# An antibody Fv against a MoaD/ThiS family protein

The target was a MoaD/ThiS family protein from the Terrabacteria group, one of a family of small sulfur carriers with a ubiquitin-like fold. Its site combined an exposed strand face, a short helix, an acidic loop and the C-terminal tail. All structures and binding outcomes here are computational predictions, not experimental measurements.

Target sequence: MQIEVSIPSMLRDCTKGKVKFPLEAQMLDEAISQIIIDYPLLRVHLYTESGELRKHVLIFYNDESIAWLERLDIPLQAGDRIMVFQAVSGG

Starting Fv: VH: QVQLKESGPGLVAPSQSLSITCTVSGFSLTDYGVHWVRQPPGKGLEWLGIIFYEGKKLYDSALMSRLSISKDNSKSQVFLKMNSLQSTDTAMYYCASSKHLRGTRLDYWGQGTLVTVSA VL: DVLMTQTPLSLPVSLGDQASISCRSSQIFDDELDKLILEWYLQKPGQSPKLLIYKLSKLASGVPDRFSGSGSGTDFTLKISGVEAEDLGVYYCFQRVYESGTFGGGTQLEIK

Co-folded model of the target and the binder:
């Protein structure tokens, strides 16, 4: 399945200038891993050294944060989106 | 139609444990998660946690050491347990769910059950 | 952990007035993220809460179009154009972007 991935514009240097790009994957968990395989420079910005997602990094699958999904081994459908966000303190 | 109904002990002594049952109908607990929310008298809503359709759980971080959510799919029941009760745990307790996003919205609510923590 | 602060605490109105209720997040979110996470609930007197608005601005089923939601960054607003008696109650903003859900403190809409 080809899906659309978006990342924060601040990280576009990690993705060869692309803020949005297509990704080929069958399952959501594979797709999330594939983003880092395709663009290894993203890893340090999204994950801690221990491999945990950074606290202010959010990954959404369509309308839901992956933290609110029961499981990540779900089949992708055409037109699905994965969106990476970074939240910052409002003050 | 989707319905949720809470049943609890009413009055509970401090330091004891609370157990509340949410009975659901109109959907299967194998397909949808259920939230717990409470409201102290005269105060705002406080989200407590969720149990997802295959048993994943999220809890409010401040309460997670005292909370346990479980369910019995065959009885269509979700259970909230809270240990070490204090008077500040006096509240109306609600369960809530949705047919959207496997139950992660809160567009169906029970009527609530009041639990009073008093000596 | 996100703190959601609502203002005002109490909003007295006359029927037919325009009302505006504010919700402020302790964290700045992307405009696209706001369109995914922000919800509003109404609790009428003596009733359980009901979903009013989801995905920042989308009306839940049966909600009249005098309600609208908007916002960006840290600031979110619920507006009612022409308050009716059935609109009275307590309004809560809500988000569940991290591993927990957070309600705002509530705004009571009441008659002057």

Numbering is sequential along each chain. Binder residues are marked VH or VL, and unmarked residues belong to the target.

In the starting model, Trp68 nestled among VH His35, Trp47, Ile50, Phe52, Leu58 and Thr104, with VL Arg96 alongside. The backbone of VH residues 53 to 56 hydrogen-bonded to Glu70, while the VL loops covered Leu58, Phe60, Met83 and Phe85. This design was the first baseline, the running best against which each candidate was compared.

## Around Trp68 and Glu70

The first candidate combined VH E54L, VH G103S and VL D30P, and was about level with the baseline by the score. VH Leu54 gave up the salt bridge to Arg71 but kept its backbone bond to Glu70. VL Pro30 lay against Phe85 as the aspartate had, and VH 103 made no lasting contact in either form. VH Thr104 lost its hydrogen bond to Glu64. The baseline stood.

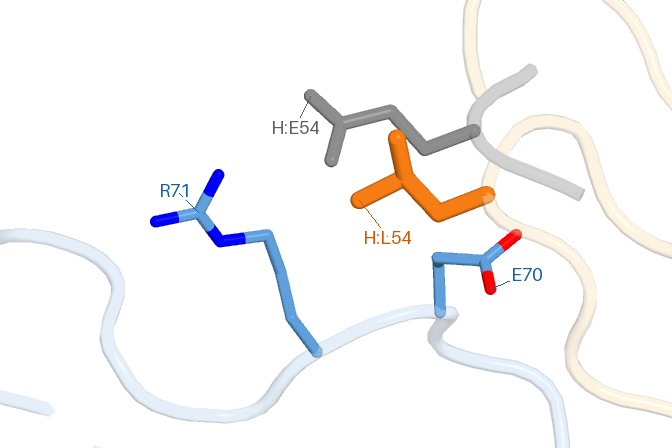
VH E54L beside Glu70 and Arg71, with the old side chain gray, the new one orange and target residues blue. In every panel, a dashed line is a polar contact in that particular model; the text follows the consensus of the predictions, so the two can differ.

VH F52A and K56P with VL S100T were strongly disfavored by the calculation. No reliable pose emerged, leaving only the old contacts to reason from. VH Phe52 had spanned Trp68 and Glu70, and VH Lys56 had bonded to Glu70 and the backbone of Ala67 and Leu69. Alanine removes the ring and proline lacks a backbone NH, so either could have hurt. VL Ser100 had only grazed Trp68.

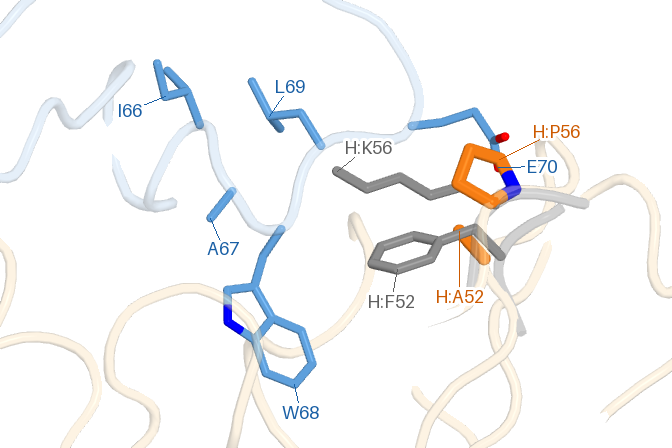
VH K56P and F52A overlaid on the earlier pose, near Ala67, Trp68, Leu69 and Glu70.

The pair VH E54I and VL L36Q was far inferior by the score. VH Ile54 traded the Arg71 salt bridge for simple contact, and VH Gly55 and Lys56 lost their backbone bonds to Glu70. VL Gln36 kept Phe60 and reached Asp63, but left Met83 and Phe85. Either the frayed Glu70 network or the reduced hydrophobic cover might explain the result.

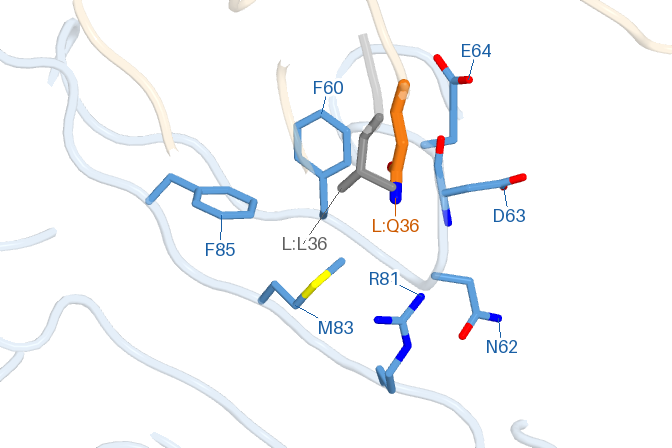
VL L36Q among Phe60, Asp63, Met83 and Phe85.

VH F52W, VH L58A and VL E99D were predicted to destabilize the complex severely, and the model could not place the Fv with confidence. Both VH residues had lined the Trp68 pocket, so enlarging one wall while trimming another plausibly spoiled the fit. VL Glu99 had merely brushed Ala67 and Trp68.

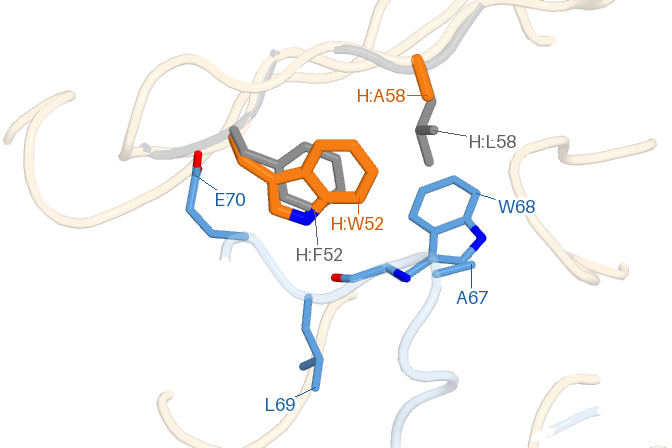
VH F52W and L58A superposed on the earlier pose, around Trp68 and Glu70.

## The strand face and the pocket rim

With VL L33R, K55R and Y98L, the Fv was much less likely to bind, by the model, and had no dependable pose. VL Leu33 had covered Phe60 and Phe85, an awkward place for a charge. VL Tyr98 had touched Leu58 and made a backbone bond to Trp68. VL Lys55 had paired with Asp63, which arginine could in principle also do.

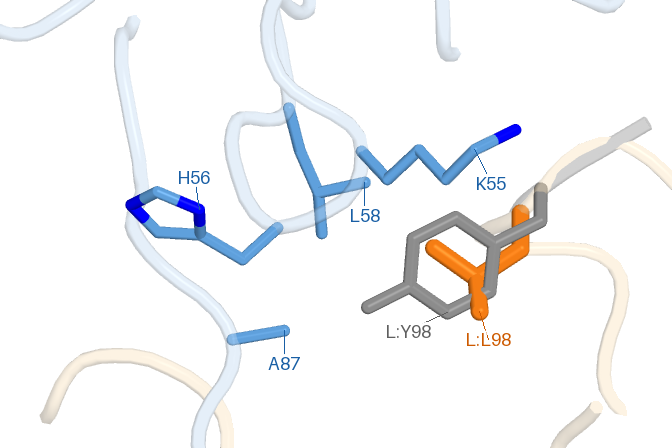
VL Y98L near the target's Lys55, His56, Leu58 and Ala87.

The calculation also heavily disfavored VH H35I, G55E and L101H, again without a trustworthy pose. VH His35 had bordered Trp68, whereas VH Leu101 had scarcely reached Asp63 and Glu64. VH Gly55 had bonded to Glu70 through its backbone, and a glutamate there may have repelled that carboxylate.

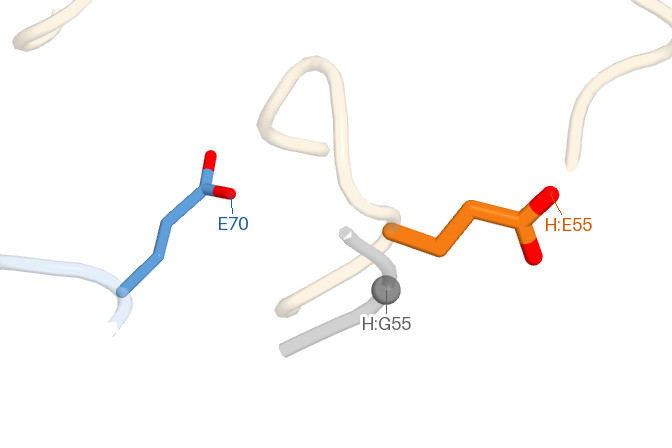
VH G55E next to Glu70.

VL F29V, R96I and V97M gave a candidate far inferior by the score, whose docking remained uncertain. Isoleucine could not reproduce the salt bridge from VL Arg96 to Glu64. VL Phe29 had rested on Leu58 and Ala87, and VL Val97 on Leu58 and Phe60, so changing both sizes may also have disturbed the hydrophobic fit.

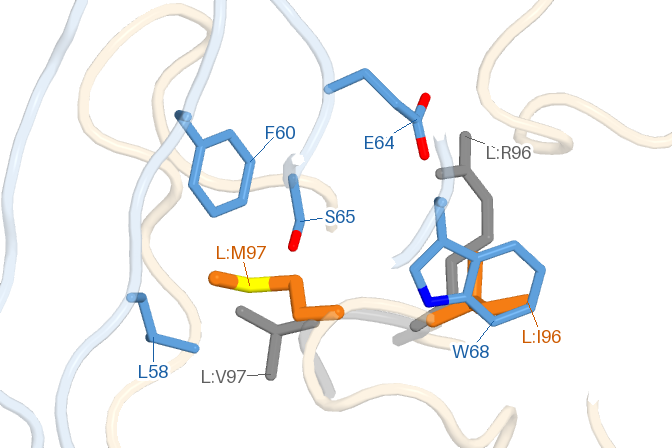
VL V97M and R96I laid over the earlier pose, with Leu58, Phe60, Glu64, Ser65 and Trp68.

VH G55S and T104E, together with VL L33Y, were predicted to destabilize the complex greatly. VH Ser55 preserved the Glu70 bond, but VH Glu104 lost the hydrogen bond to Glu64 and brought a negative charge toward that acidic loop. VL Tyr33 added Leu58 to its contacts with Phe60 and Phe85, while VL Val97 lost Leu58, perhaps through crowding. VL Arg96 also lost its backbone bond to Trp68. A new salt bridge from VL Glu32 to Arg81 evidently did not compensate.

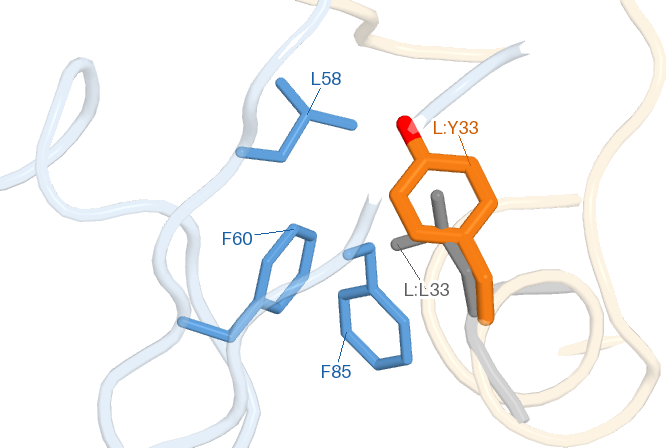
VL L33Y against Leu58, Phe60 and Phe85.

A candidate carrying VH F52W with VL I28S and I37M was much less likely to bind, by the model, and yielded no credible pose. VL Ile28 had run along the tail from Val88 to Gly90, and VL Ile37 had touched Phe60. Both candidates with VH Trp52 had now fared badly, suggesting limited room beside Trp68, although neither isolated that mutation.

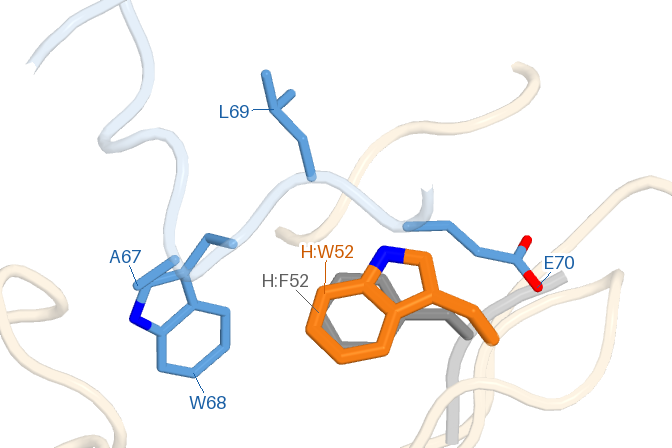
VH F52W beside Ala67, Trp68, Leu69 and Glu70.

## CDR-L1 and the edges of the site

VH E54L, VL D30P and VL K35E were favored by the calculation and became the new baseline. As before, VH Leu54 kept Glu70 while losing the Arg71 salt bridge, and VL Pro30 stayed on Phe85. This candidate differed from the first only in having VL K35E instead of VH G103S. Neither position showed a persistent contact in these comparisons, so the contacts did not explain the gain.

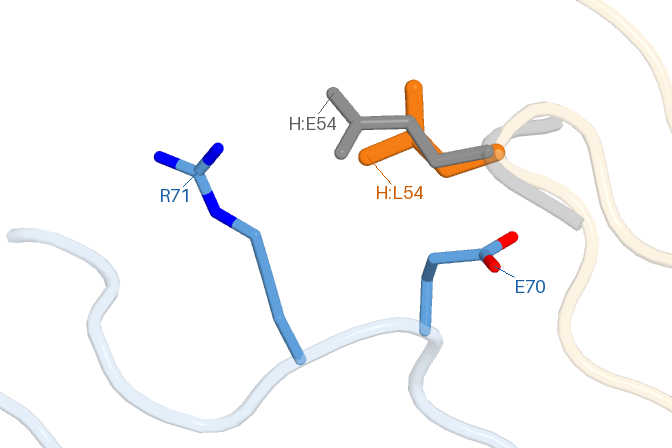
VH E54L alongside Glu70 and Arg71.

VL F29Y, P30D and L56A were far inferior to this new baseline by the score, with no well-defined pose. VL Phe29 had contacted Ala87, while VL Leu56 had no steady partner. Adding a hydroxyl and restoring a carboxylate beside Phe85 made this stretch more polar, which may have suited the hydrophobic face poorly.

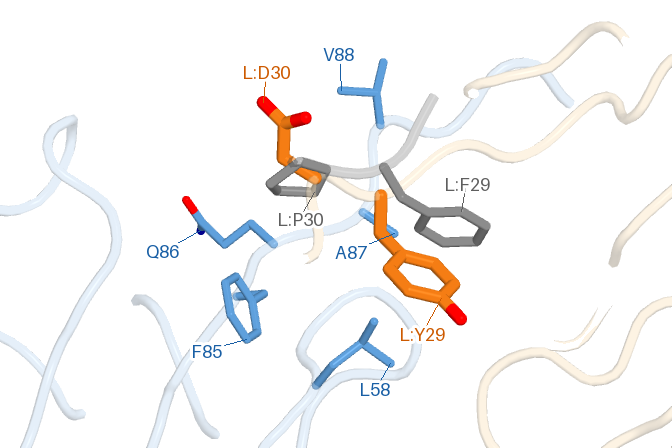
VL F29Y and P30D near Leu58, Phe85, Ala87 and Val88.

VH G55N with VL E99P was predicted to stabilize the complex, and both mutations were carried forward. VH Asn55 only skimmed Glu70, where glycine had made a backbone bond. VL Pro99, however, settled against Leu58 and Ala67, replacing a glutamate that had hardly engaged. VL Pro30 extended to Phe60 and Met83, and VL Leu33 reached Met83. This broader nonpolar burial probably outweighed the losses, which included the VH Thr104 bond to Glu64.

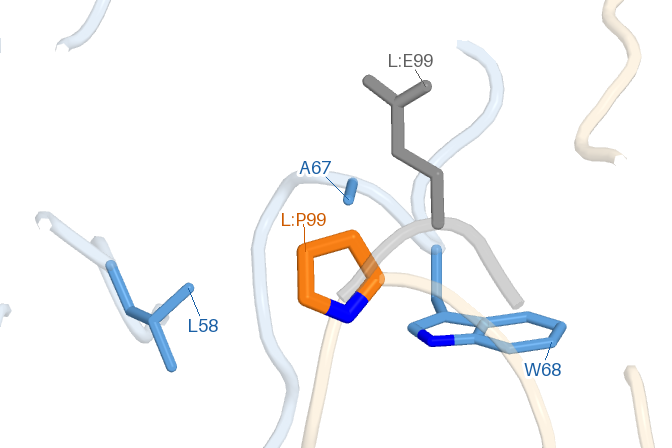
VL E99P beside Leu58, Ala67 and Trp68.

VH L58S, VL D34N and VL R96P were strongly disfavored by the calculation, and the pose shifted. VH Ser58 no longer reached Trp68. VL Asn34 lost the backbone bond to Asp63 and the Arg81 salt bridge that the aspartate made in this baseline. VL Pro96 retained its Trp68 contacts, but VL Pro30 slipped off Phe60 and Met83. Both hydrophobic anchors thus appeared to loosen.

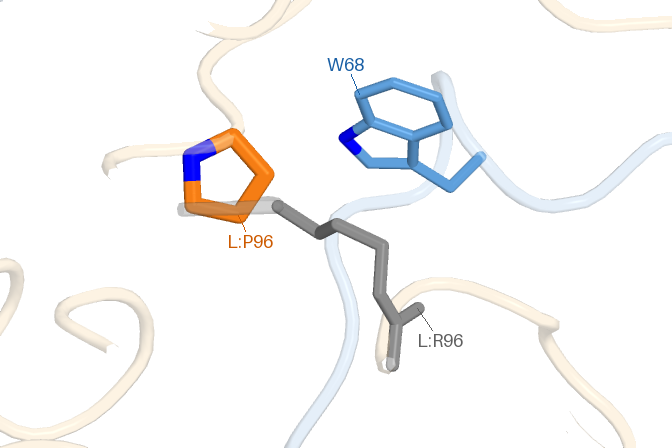
VL R96P next to Trp68.

VL P30I and I37H made the Fv less likely to bind, by the model. VL His37 added a hydrogen bond to Glu64, which the isoleucine had by then only touched. VL Ile30, though, kept Phe85 alone, losing Phe60 and Met83, and VL Leu33 also left Met83. Proline may have shaped the loop to cover this face in a way isoleucine could not.

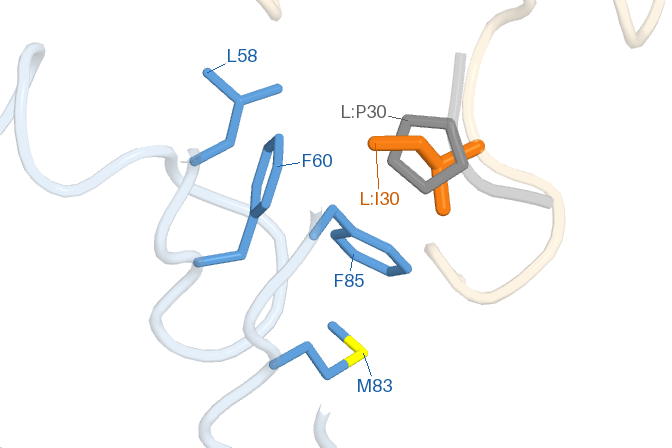
VL P30I over Leu58, Phe60, Met83 and Phe85.

VL D34S, L36P and I37P were superior by the score and were retained. VL Ser34 gave up the Arg81 salt bridge, but kept the backbone bond to Asp63 and replaced a like-charge encounter with a hydrogen bond. VL Leu36 had already left the interface and its proline stayed clear, while VL Pro37 made only glancing contact with Asp63 and Glu64. Near the tail, VL Gln27 gained a bond to Val88 as VL Ser26 lost one to Gly90. Relieved repulsion and a stiffer loop were both plausible contributors.

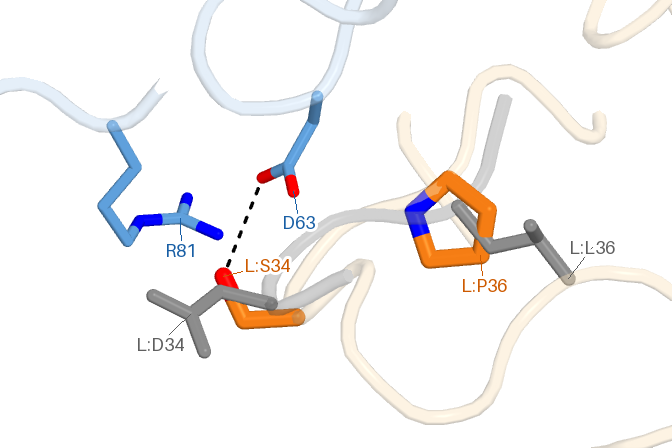
VL D34S and L36P near Asp63 and Arg81.

## The whole interface

That candidate was the best overall, far superior to the start by the score and with a confidently modelled interface. It carried VH E54L and G55N, and VL D30P, D34S, K35E, L36P, I37P and E99P.

Final Fv: VH: QVQLKESGPGLVAPSQSLSITCTVSGFSLTDYGVHWVRQPPGKGLEWLGIIFYLNKKLYDSALMSRLSISKDNSKSQVFLKMNSLQSTDTAMYYCASSKHLRGTRLDYWGQGTLVTVSA VL: DVLMTQTPLSLPVSLGDQASISCRSSQIFPDELSEPPLEWYLQKPGQSPKLLIYKLSKLASGVPDRFSGSGSGTDFTLKISGVEAEDLGVYYCFQRVYPSGTFGGGTQLEIK

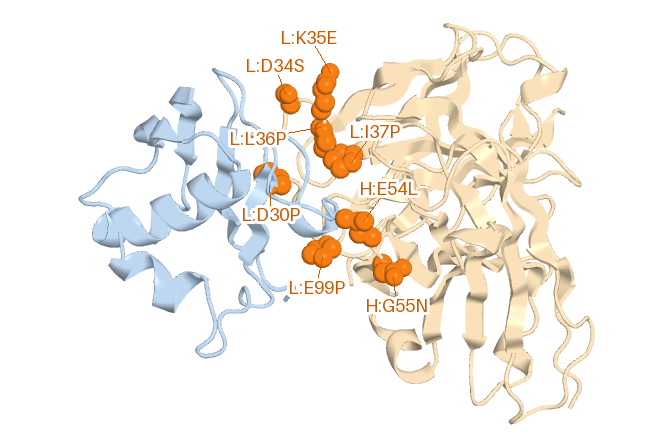
The final complex, with the target pale blue, the binder pale orange and side chains that differ from the start as orange spheres.

Because mutations always came in groups, the preferences at single positions remained inferences. The predictions favored a snug hydrophobic pocket for Trp68, built from VH Trp47, Ile50, Phe52 and Leu58, with VL Arg96 also pairing with Glu64. They favored backbone hydrogen bonds from VH 53 to 56 around Glu70, whereas the salt bridges to Arg71 and Arg81 appeared dispensable.

On the strand face, the calculation preferred compact nonpolar side chains at VL Pro30, Leu33, Val97 and Pro99, with VL Tyr98 reaching Leu58 and Ala87. Beside Asp63, it favored a small neutral hydrogen-bond donor at VL 34. The changes to avoid, by the model, were resizing the walls of the Trp68 pocket, placing proline at VH 56, putting charge or bulk at VL 33, and adding carboxylates at VH 55 or 104, next to Glu70 and Glu64.